Mutating a minibinder against a ChsH2 zinc ribbon protein

The target is a ChsH2 rubredoxin-like zinc ribbon domain-containing protein from a Nitrososphaerota archaeon.

Target sequence: MKEFLDFLRKGKFRVPTCNNCNAKIWPPSNICKECFSREIRMSKLDPEGQLIEFSESFIDKNKNLGLVEISGIRVIGIINDGNVNQGSIVKLSKCGLDINNSPYYEFTPT

Starting binder sequence: DKELKKAAKNFLKLMKKLLKGEDPKEFLKNIRDLKKEAKKLPKKIREKAKKLLRIAKLFLALLEQEGSPELIRIRIEDVEEIIKNN

Predicted structure:
Amino acid sequence: MKEFLDFLRKGKFRVPTCNNCNAKIWPPSNICKECFSREIRMSKLDPEGQLIEFSESFIDKNKNLGLVEISGIRVIGIINDGNVNQGSIVKLSKCGLDINNSPYYEFTPT
Amino acid sequence: DKELKKAAKNFLKLMKKLLKGEDPKEFLKNIRDLKKEAKKLPKKIREKAKKLLRIAKLFLALLEQEGSPELIRIRIEDVEEIIKNN
Repeated sequence: MKEFLDFLRKGKFRVPTCNNCNAKIWPPSNICKECFSREIRMSKLDPEGQLIEFSESFIDKNKNLGLVEISGIRVIGIINDGNVNQGSIVKLSKCGLDINNSPYYEFTPT
Repeated sequence: DKELKKAAKNFLKLMKKLLKGEDPKEFLKNIRDLKKEAKKLPKKIREKAKKLLRIAKLFLALLEQEGSPELIRIRIEDVEEIIKNN
């Protein structure tokens, strides 16, 4: 958990991955839910993903949300463009911690 | 319009319950129920119901990912906007 946030603070999205069974661990955790190993590595993210679900905001056009399948996990993030549909290819373009130390993820259509 | 407004009010109540840590079973049931009932609605109303469904689905996913409080608030306000305009 802390290691994931340390990378995220630097703008880097690392995927927690079990060293024992190679399962992706999402949301981030210090224990693998498949085999209960505590040996977790921070693997590199393939930044290309596919939009599974998209929800426009009516009150803030800069806060449209999408569920993105990326590197074997499903991540909720902001979609930077309203001209997308289910199945659109998107790329992780920005991530980090906001002023409240909450993770944020931004995806841009390709 | 009355049926969409009623559904949105119900989801707003359930979203607030989820924020208090309540079990999502009723929330999920209401997603399934609206999905079924939306097929029976006129095309214009059905499209608005689909938008409400997408907000509800992603709200639950956002909470499970411990999403930003700002994004959570915006989703609630989006449902409130649906209620106001119907």

All structures and binding effects described here are computed predictions, not experimental observations.

1. Glu70Trp, in the binder's helix 4, is predicted to weaken binding. Glu70 lies near the target's Asp60, another negative charge. Tryptophan removes that pairing and hydrogen-bonds to the target's Asp98, as does the binder's Ser68. These apparent gains do not explain the result, though the bulky ring may carry a cost of its own. The starting design remains the parent, the best design so far, on which the next mutant is built.

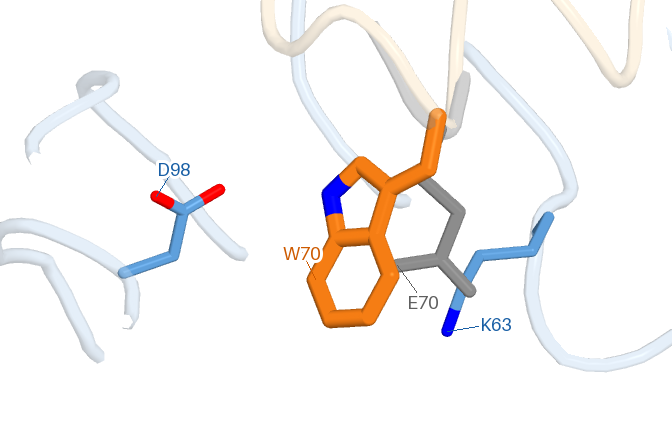
Glu70Trp with target Lys63 and Asp98, showing the old side chain in gray, the new one in orange and target residues in blue. Dashes in these pictures mark polar contacts in a single prediction; the description keeps to bonds found in a majority of the models.

2. Gln65Met, in helix 3, gives a poorer predicted binder. The glutamine rests against the target's Trp26 and Ile76 and hydrogen-bonds to the backbone of Ile76. Methionine touches target Val75 and Ile76 but loses both Trp26 and the hydrogen bond. An exposed backbone group needs a polar partner, which probably makes the amide hard to replace with a hydrophobic chain.

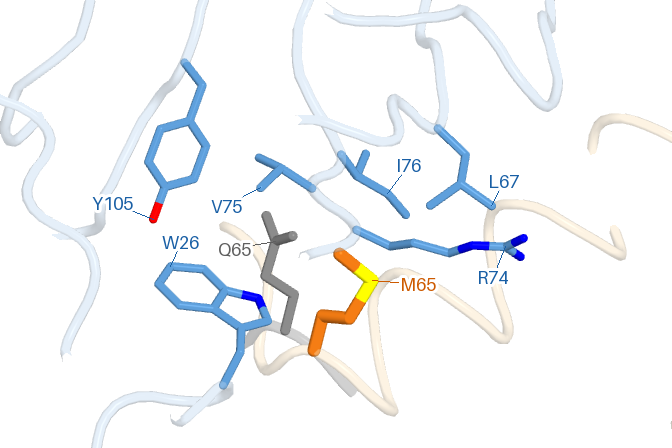
Gln65Met with target Trp26, Arg74, Val75 and Ile76.

3. Lys51Tyr, also in helix 3, is predicted to be damaging. Lysine lies against the target's Phe58. Tyrosine keeps this contact and reaches target Glu56, hydrogen-bonding to its backbone. Elsewhere, however, the binder's Arg75 loses its hydrogen bond to target Ser55, and the binder's Asp78 no longer leans on Phe58. The ring may gain its contacts at its neighbours' expense.

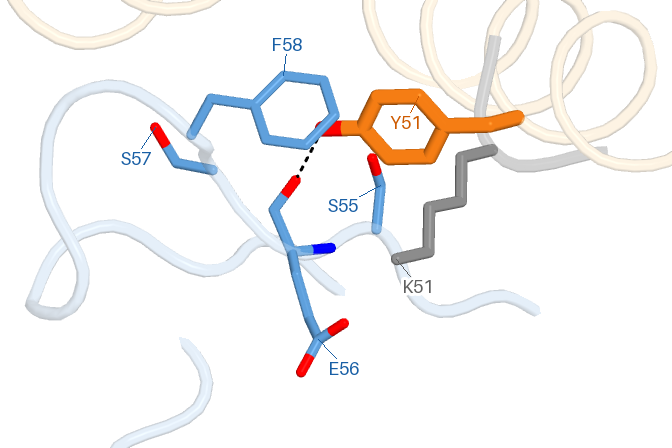
Lys51Tyr with target Glu56 and Phe58.

4. Leu58Ile is predicted to weaken binding. From helix 3, leucine covers the target's strand residues Glu53, Ser55 and Leu65. Isoleucine keeps these and adds target Gly66, but the binder's Gln65 stops nestling against target Trp26 and Ile76, even as it gains a bond to the backbone of Arg74. Branching closer to the main chain may change how the helix sits.

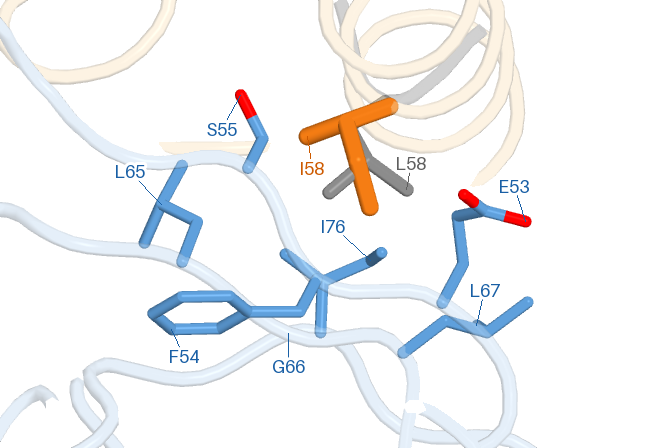
Leu58Ile with target Glu53, Ser55, Leu65 and Gly66.

5. Arg75Tyr, in helix 4, makes a far poorer predicted binder. Arginine hydrogen-bonds to the target's Ser55 and lies along its Ser57 and Leu65, using both its polar tip and its flexible stem. The mutant cannot be placed reliably on the target, so its contacts are unknown. A rigid ring plausibly fits badly in this space.

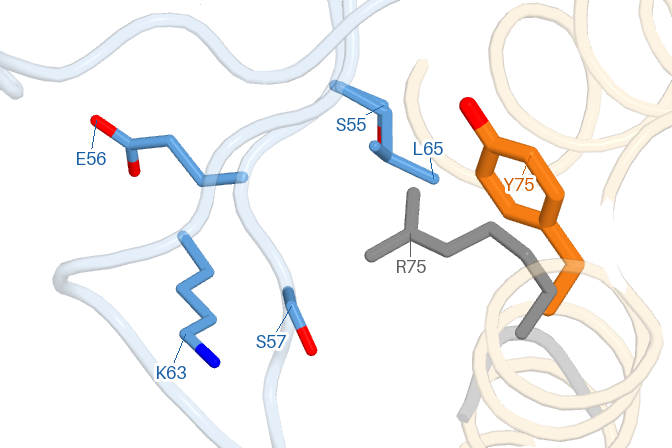
Arg75Tyr with target Ser55, Ser57 and Leu65.

6. With Arg75Val, the change is predicted to be damaging. Valine only grazes the target's Leu65 and cannot hydrogen-bond through its side chain. The binder's Lys51 picks up bonds to target Ser55 and the Glu56 backbone, while the binder's Leu71 and Ile74 lose target Lys63. A short side chain seems to fit here without doing arginine's work.

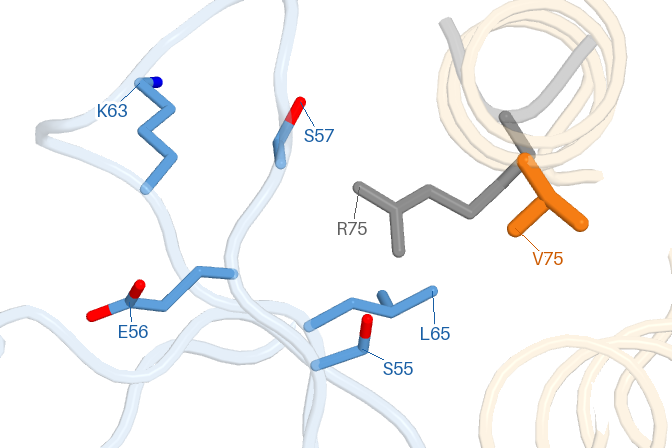
Arg75Val with target Ser55, Glu56, Ser57 and Leu65.

7. Leu71Ile, in helix 4, is predicted to be tolerated, with about the same binding. Leucine touches the target's Lys63, Leu65 and Ile78, and isoleucine keeps the latter two. Those hydrophobic partners appear to matter more than the exact shape of the side chain. With no clear gain, the parent keeps leucine.

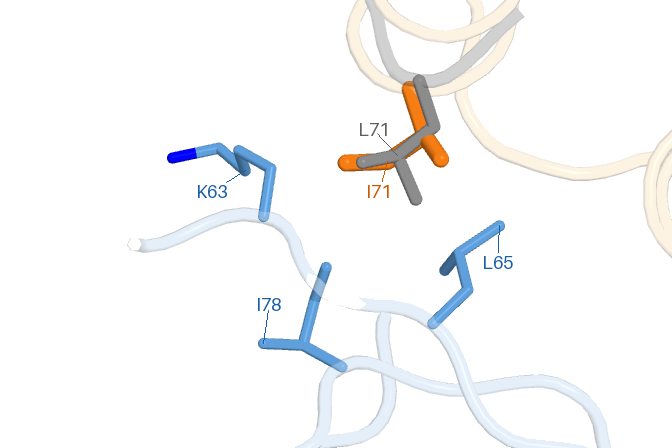
Leu71Ile with target Lys63, Leu65 and Ile78.

8. Leu62Arg is predicted to weaken binding severely. This helix 3 leucine makes only light contact with the target's Leu65 and Ile76, yet replacing it leaves no trustworthy model of the complex. Arginine probably forces a long, charged group into hydrophobic surroundings. A position can contribute little contact and still restrict what may go there.

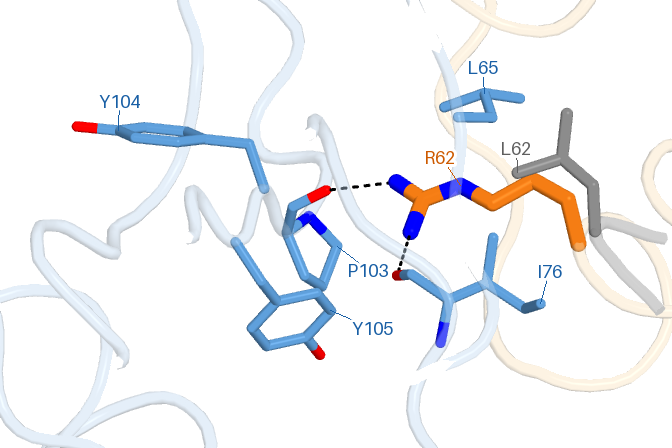
Leu62Arg with target Leu65, Ile76 and Pro103.

9. Leu71Arg is predicted to be very damaging. Leucine's contacts with the target's Lys63, Leu65 and Ile78 give way to an uncertain binding arrangement. Since isoleucine is accepted here, the likely problem is a larger, positively charged side chain facing two hydrophobic residues and a lysine.

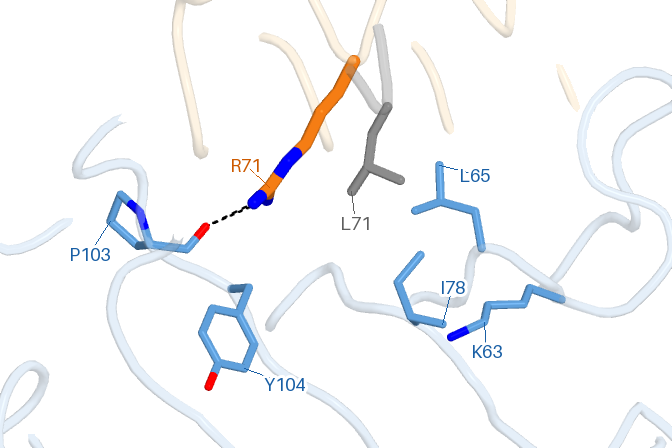
Leu71Arg with target Lys63, Leu65 and Ile78.

10. Arg54Lys, in helix 3, is predicted to strengthen binding. Arginine lies against the target's Glu53 and hydrogen-bonds to the backbone of its Phe54, whereas lysine only brushes these residues and Ser55. Elsewhere, the binder's Leu62 settles against target Ile76, and its Glu70 is no longer close to target Asp60. The slimmer side chain may let the binder seat better while keeping its charge. Both shifts also occur in poorer mutants, however, so they cannot fully explain the gain. This mutant becomes the parent.

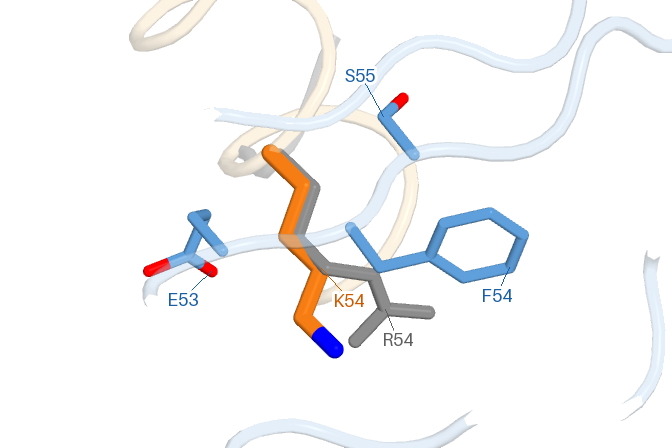
Arg54Lys with target Glu53, Phe54 and Ser55.

11. Arg75Ser yields a poorer predicted binder. In the new parent, arginine hydrogen-bonds to the target's Ser55 and Glu56 backbone and lies against its Leu65. Serine retains just a faint contact with Leu65. As with valine, the binder's Lys51 steps in to bond with Ser55 and Glu56, without making up the loss. Polarity seems insufficient without reach.

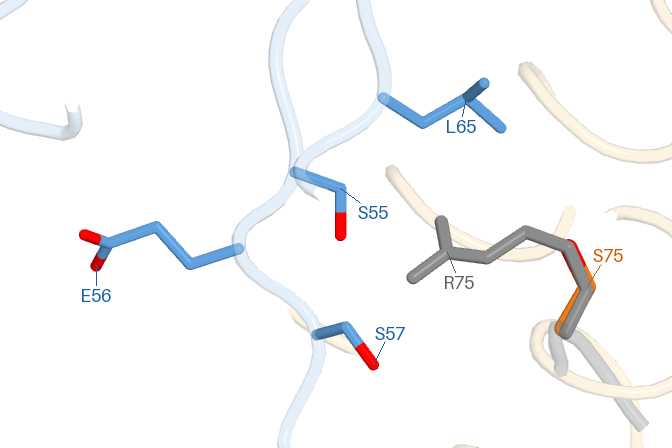
Arg75Ser with target Ser55, Glu56 and Leu65.

12. Gly67Ile, in the loop between helices 3 and 4, leaves predicted binding essentially unchanged. Glycine has no consistent target contact, while isoleucine reaches the target's Ile76 and Tyr105. Meanwhile the binder's Ile55 loses target Phe58. That loss, or the cost of restricting a flexible loop, may offset the added hydrophobic contact. The parent keeps glycine.

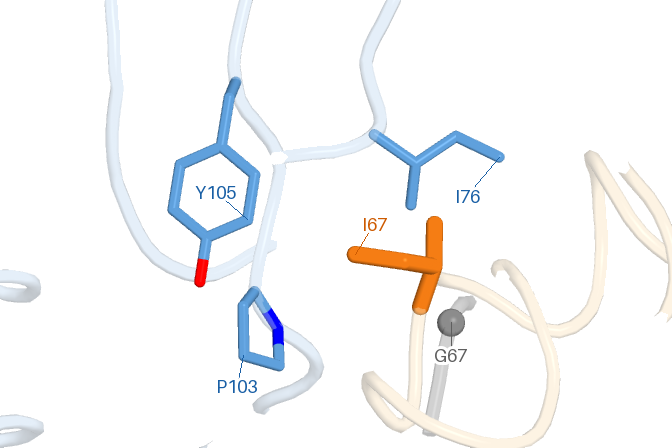
Gly67Ile with target Ile76 and Tyr105.

13. Glu81Asp, in helix 4, is predicted to be tolerated, bringing no real change. Glutamate touches the target's Phe58 and Ile59, and the shorter aspartate keeps only Ile59. The lost contact seems dispensable, perhaps because other binder residues also cover Phe58. The mutation is not carried forward.

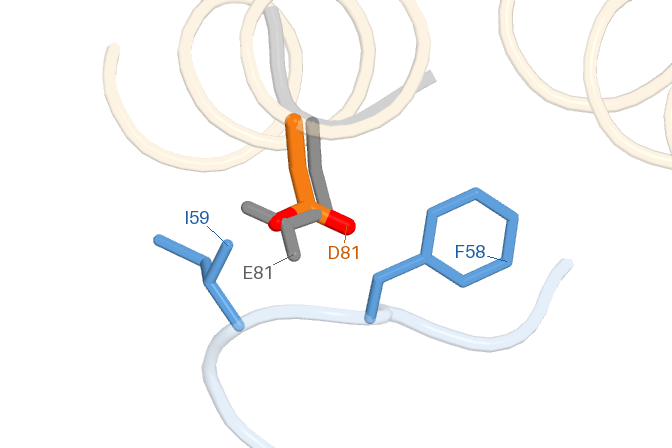
Glu81Asp with target Phe58 and Ile59.

14. Glu64Met, in helix 3, is predicted to weaken binding. Glutamate just skims the target's Pro27, and methionine finds no lasting partner, although the binder's Lys54 gains contact with target Glu53. The contacts do not account for the outcome. One possibility is that this exposed position suits a polar residue better.

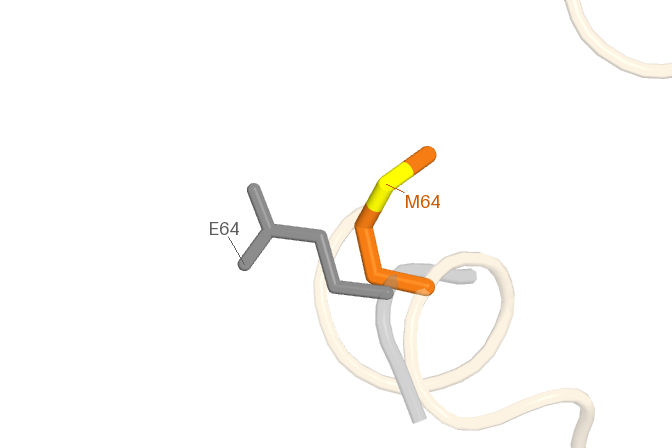
Glu64Met, with no target residue near enough to be drawn.

15. Arg75His gives a much poorer predicted binder. Arginine's links to the target's Ser55, Glu56 and Leu65 are replaced by a complex too uncertain to interpret. Histidine can form hydrogen bonds, but it is shorter, stiffer and usually uncharged. Both rings tried here fare worse than the small side chains, suggesting that they add a poor fit to the loss of arginine's interactions.

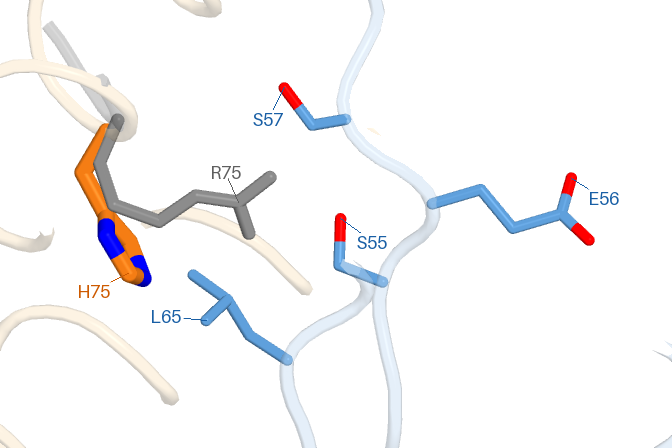
Arg75His with target Ser55, Glu56 and Leu65.

16. Asp78Leu, in helix 4, is predicted to be highly damaging. Aspartate tucks against the target's Ser57 and Phe58, hydrogen-bonding to Ser57 and to the backbone of Phe58 and Ile59. With leucine, no dependable bound arrangement emerges. A carboxylate is well suited to accepting bonds from a loop's backbone NH groups. Leucine is similarly branched but nonpolar, and would probably leave those groups without a partner.

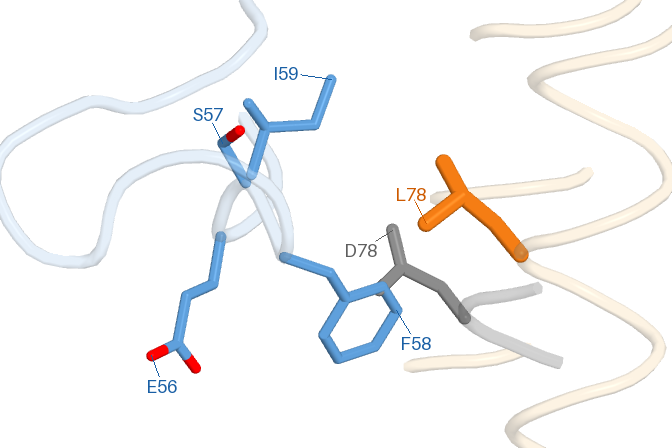
Asp78Leu with target Ser57, Phe58 and Ile59.

17. Glu64Asn is predicted to be tolerated, leaving binding about where it was. Asparagine skims the target's Pro27 just as glutamate does. Taken with the methionine mutant, this suggests that polarity matters more here than negative charge. The parent retains glutamate.

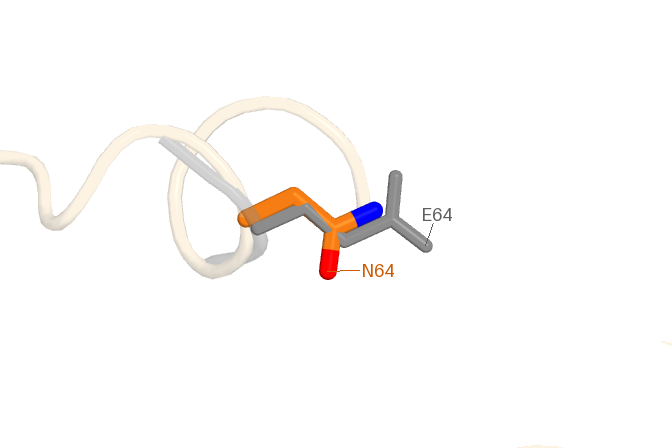
Glu64Asn, with no target residue near enough to be drawn.

18. For Leu58Gly, the prediction is weaker binding. Leucine's contacts with the target's Glu53, Ser55 and Leu65 disappear, leaving only a slight touch on target Ile76. Glycine probably leaves a gap, and it also tends to destabilize helices. Since isoleucine falls short too, this site seems to want both leucine's bulk and its shape.

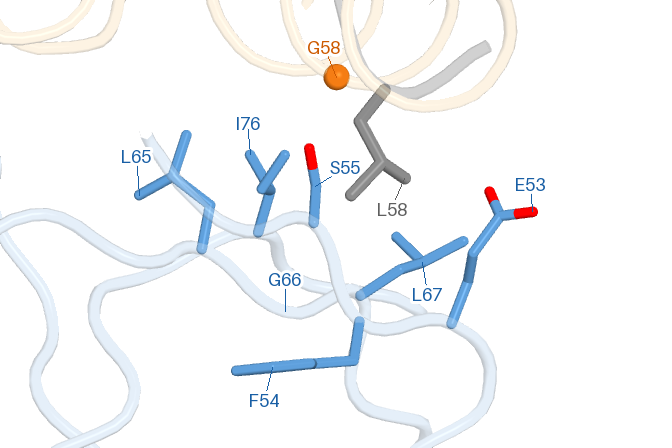
Leu58Gly with target Glu53, Ser55, Leu65 and Ile76.

19. Glu66Asn, in the loop after helix 3, is predicted to be advantageous. Glutamate makes no persistent target contact, and asparagine only grazes the target's Pro103. Next door, the binder's Gln65 gains a hydrogen bond to the backbone of target Arg74, and the binder's Leu58 reaches target Phe54. The binder's Ala61 loses target Ile76, and its Arg75 loses the bond to the Glu56 backbone. Asparagine often suits turns and may help the end of the helix settle, though these mixed changes do not establish a cause. The mutation is kept.

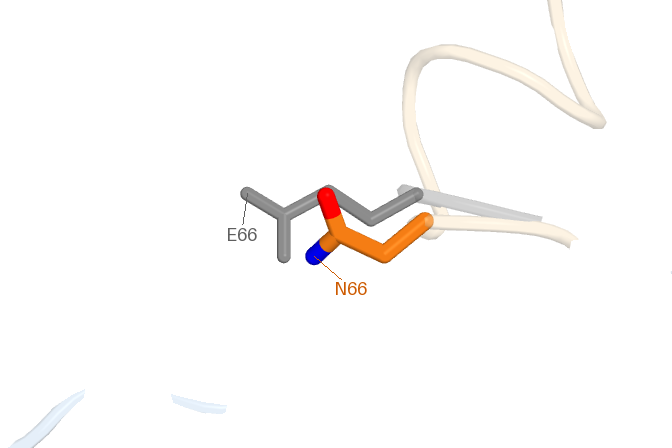
Glu66Asn, with no target residue near enough to be drawn.

The best design overall is Arg54Lys/Glu66Asn, a far better predicted binder than the starting design, with a confidently modelled interface.

Final binder sequence: DKELKKAAKNFLKLMKKLLKGEDPKEFLKNIRDLKKEAKKLPKKIREKAKKLLKIAKLFLALLEQNGSPELIRIRIEDVEEIIKNN

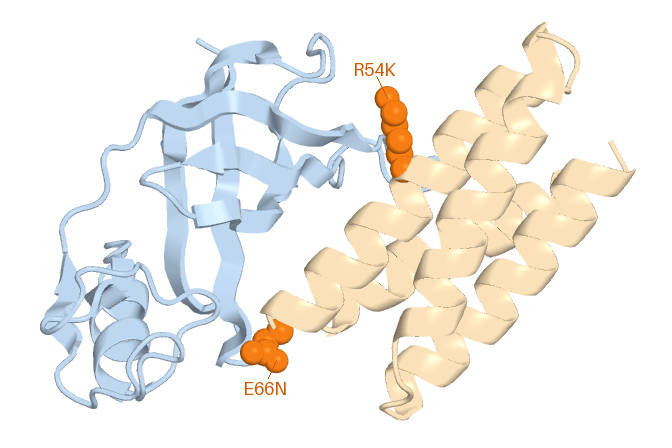
The final complex, with the target in pale blue, the binder in pale orange and the side chains that differ from the start as orange spheres.

The predictions favor a binder that combines hydrophobic contact with well-placed polar groups. Three binder residues supply the key hydrogen bonds. Asp78 offers a carboxylate to the target's Ser57 to Ile59 loop, Arg75 provides a long, flexible reach to target Ser55, and Gln65 presents an amide to target Trp26 and the backbone of Arg74 and Ile76.

Between them, the models favor aliphatic side chains: leucine at binder position 58 over the target's strands, leucine at 62 against target Leu65 and Ile76, and leucine or isoleucine at 71 beside target Ile78. The binder's Lys51, Ile55 and Ile82 surround target Phe58, and its Ile74 and Glu77 meet target Ile59, though of these only Lys51 has been varied. At the margins, the preferences are lysine at binder position 54, a polar residue at 64 and asparagine at 66.

The changes to avoid, by these predictions, are above all arginine at binder positions 62 or 71, rings at 75 and leucine at 78. Short side chains at 75, isoleucine or glycine at 58, methionine at 64 or 65, and large aromatics at 51 or 70 are also disfavored. Extra contacts alone are a poor guide here, as both predicted gains come from modest substitutions that leave the main hydrogen-bonding residues in place.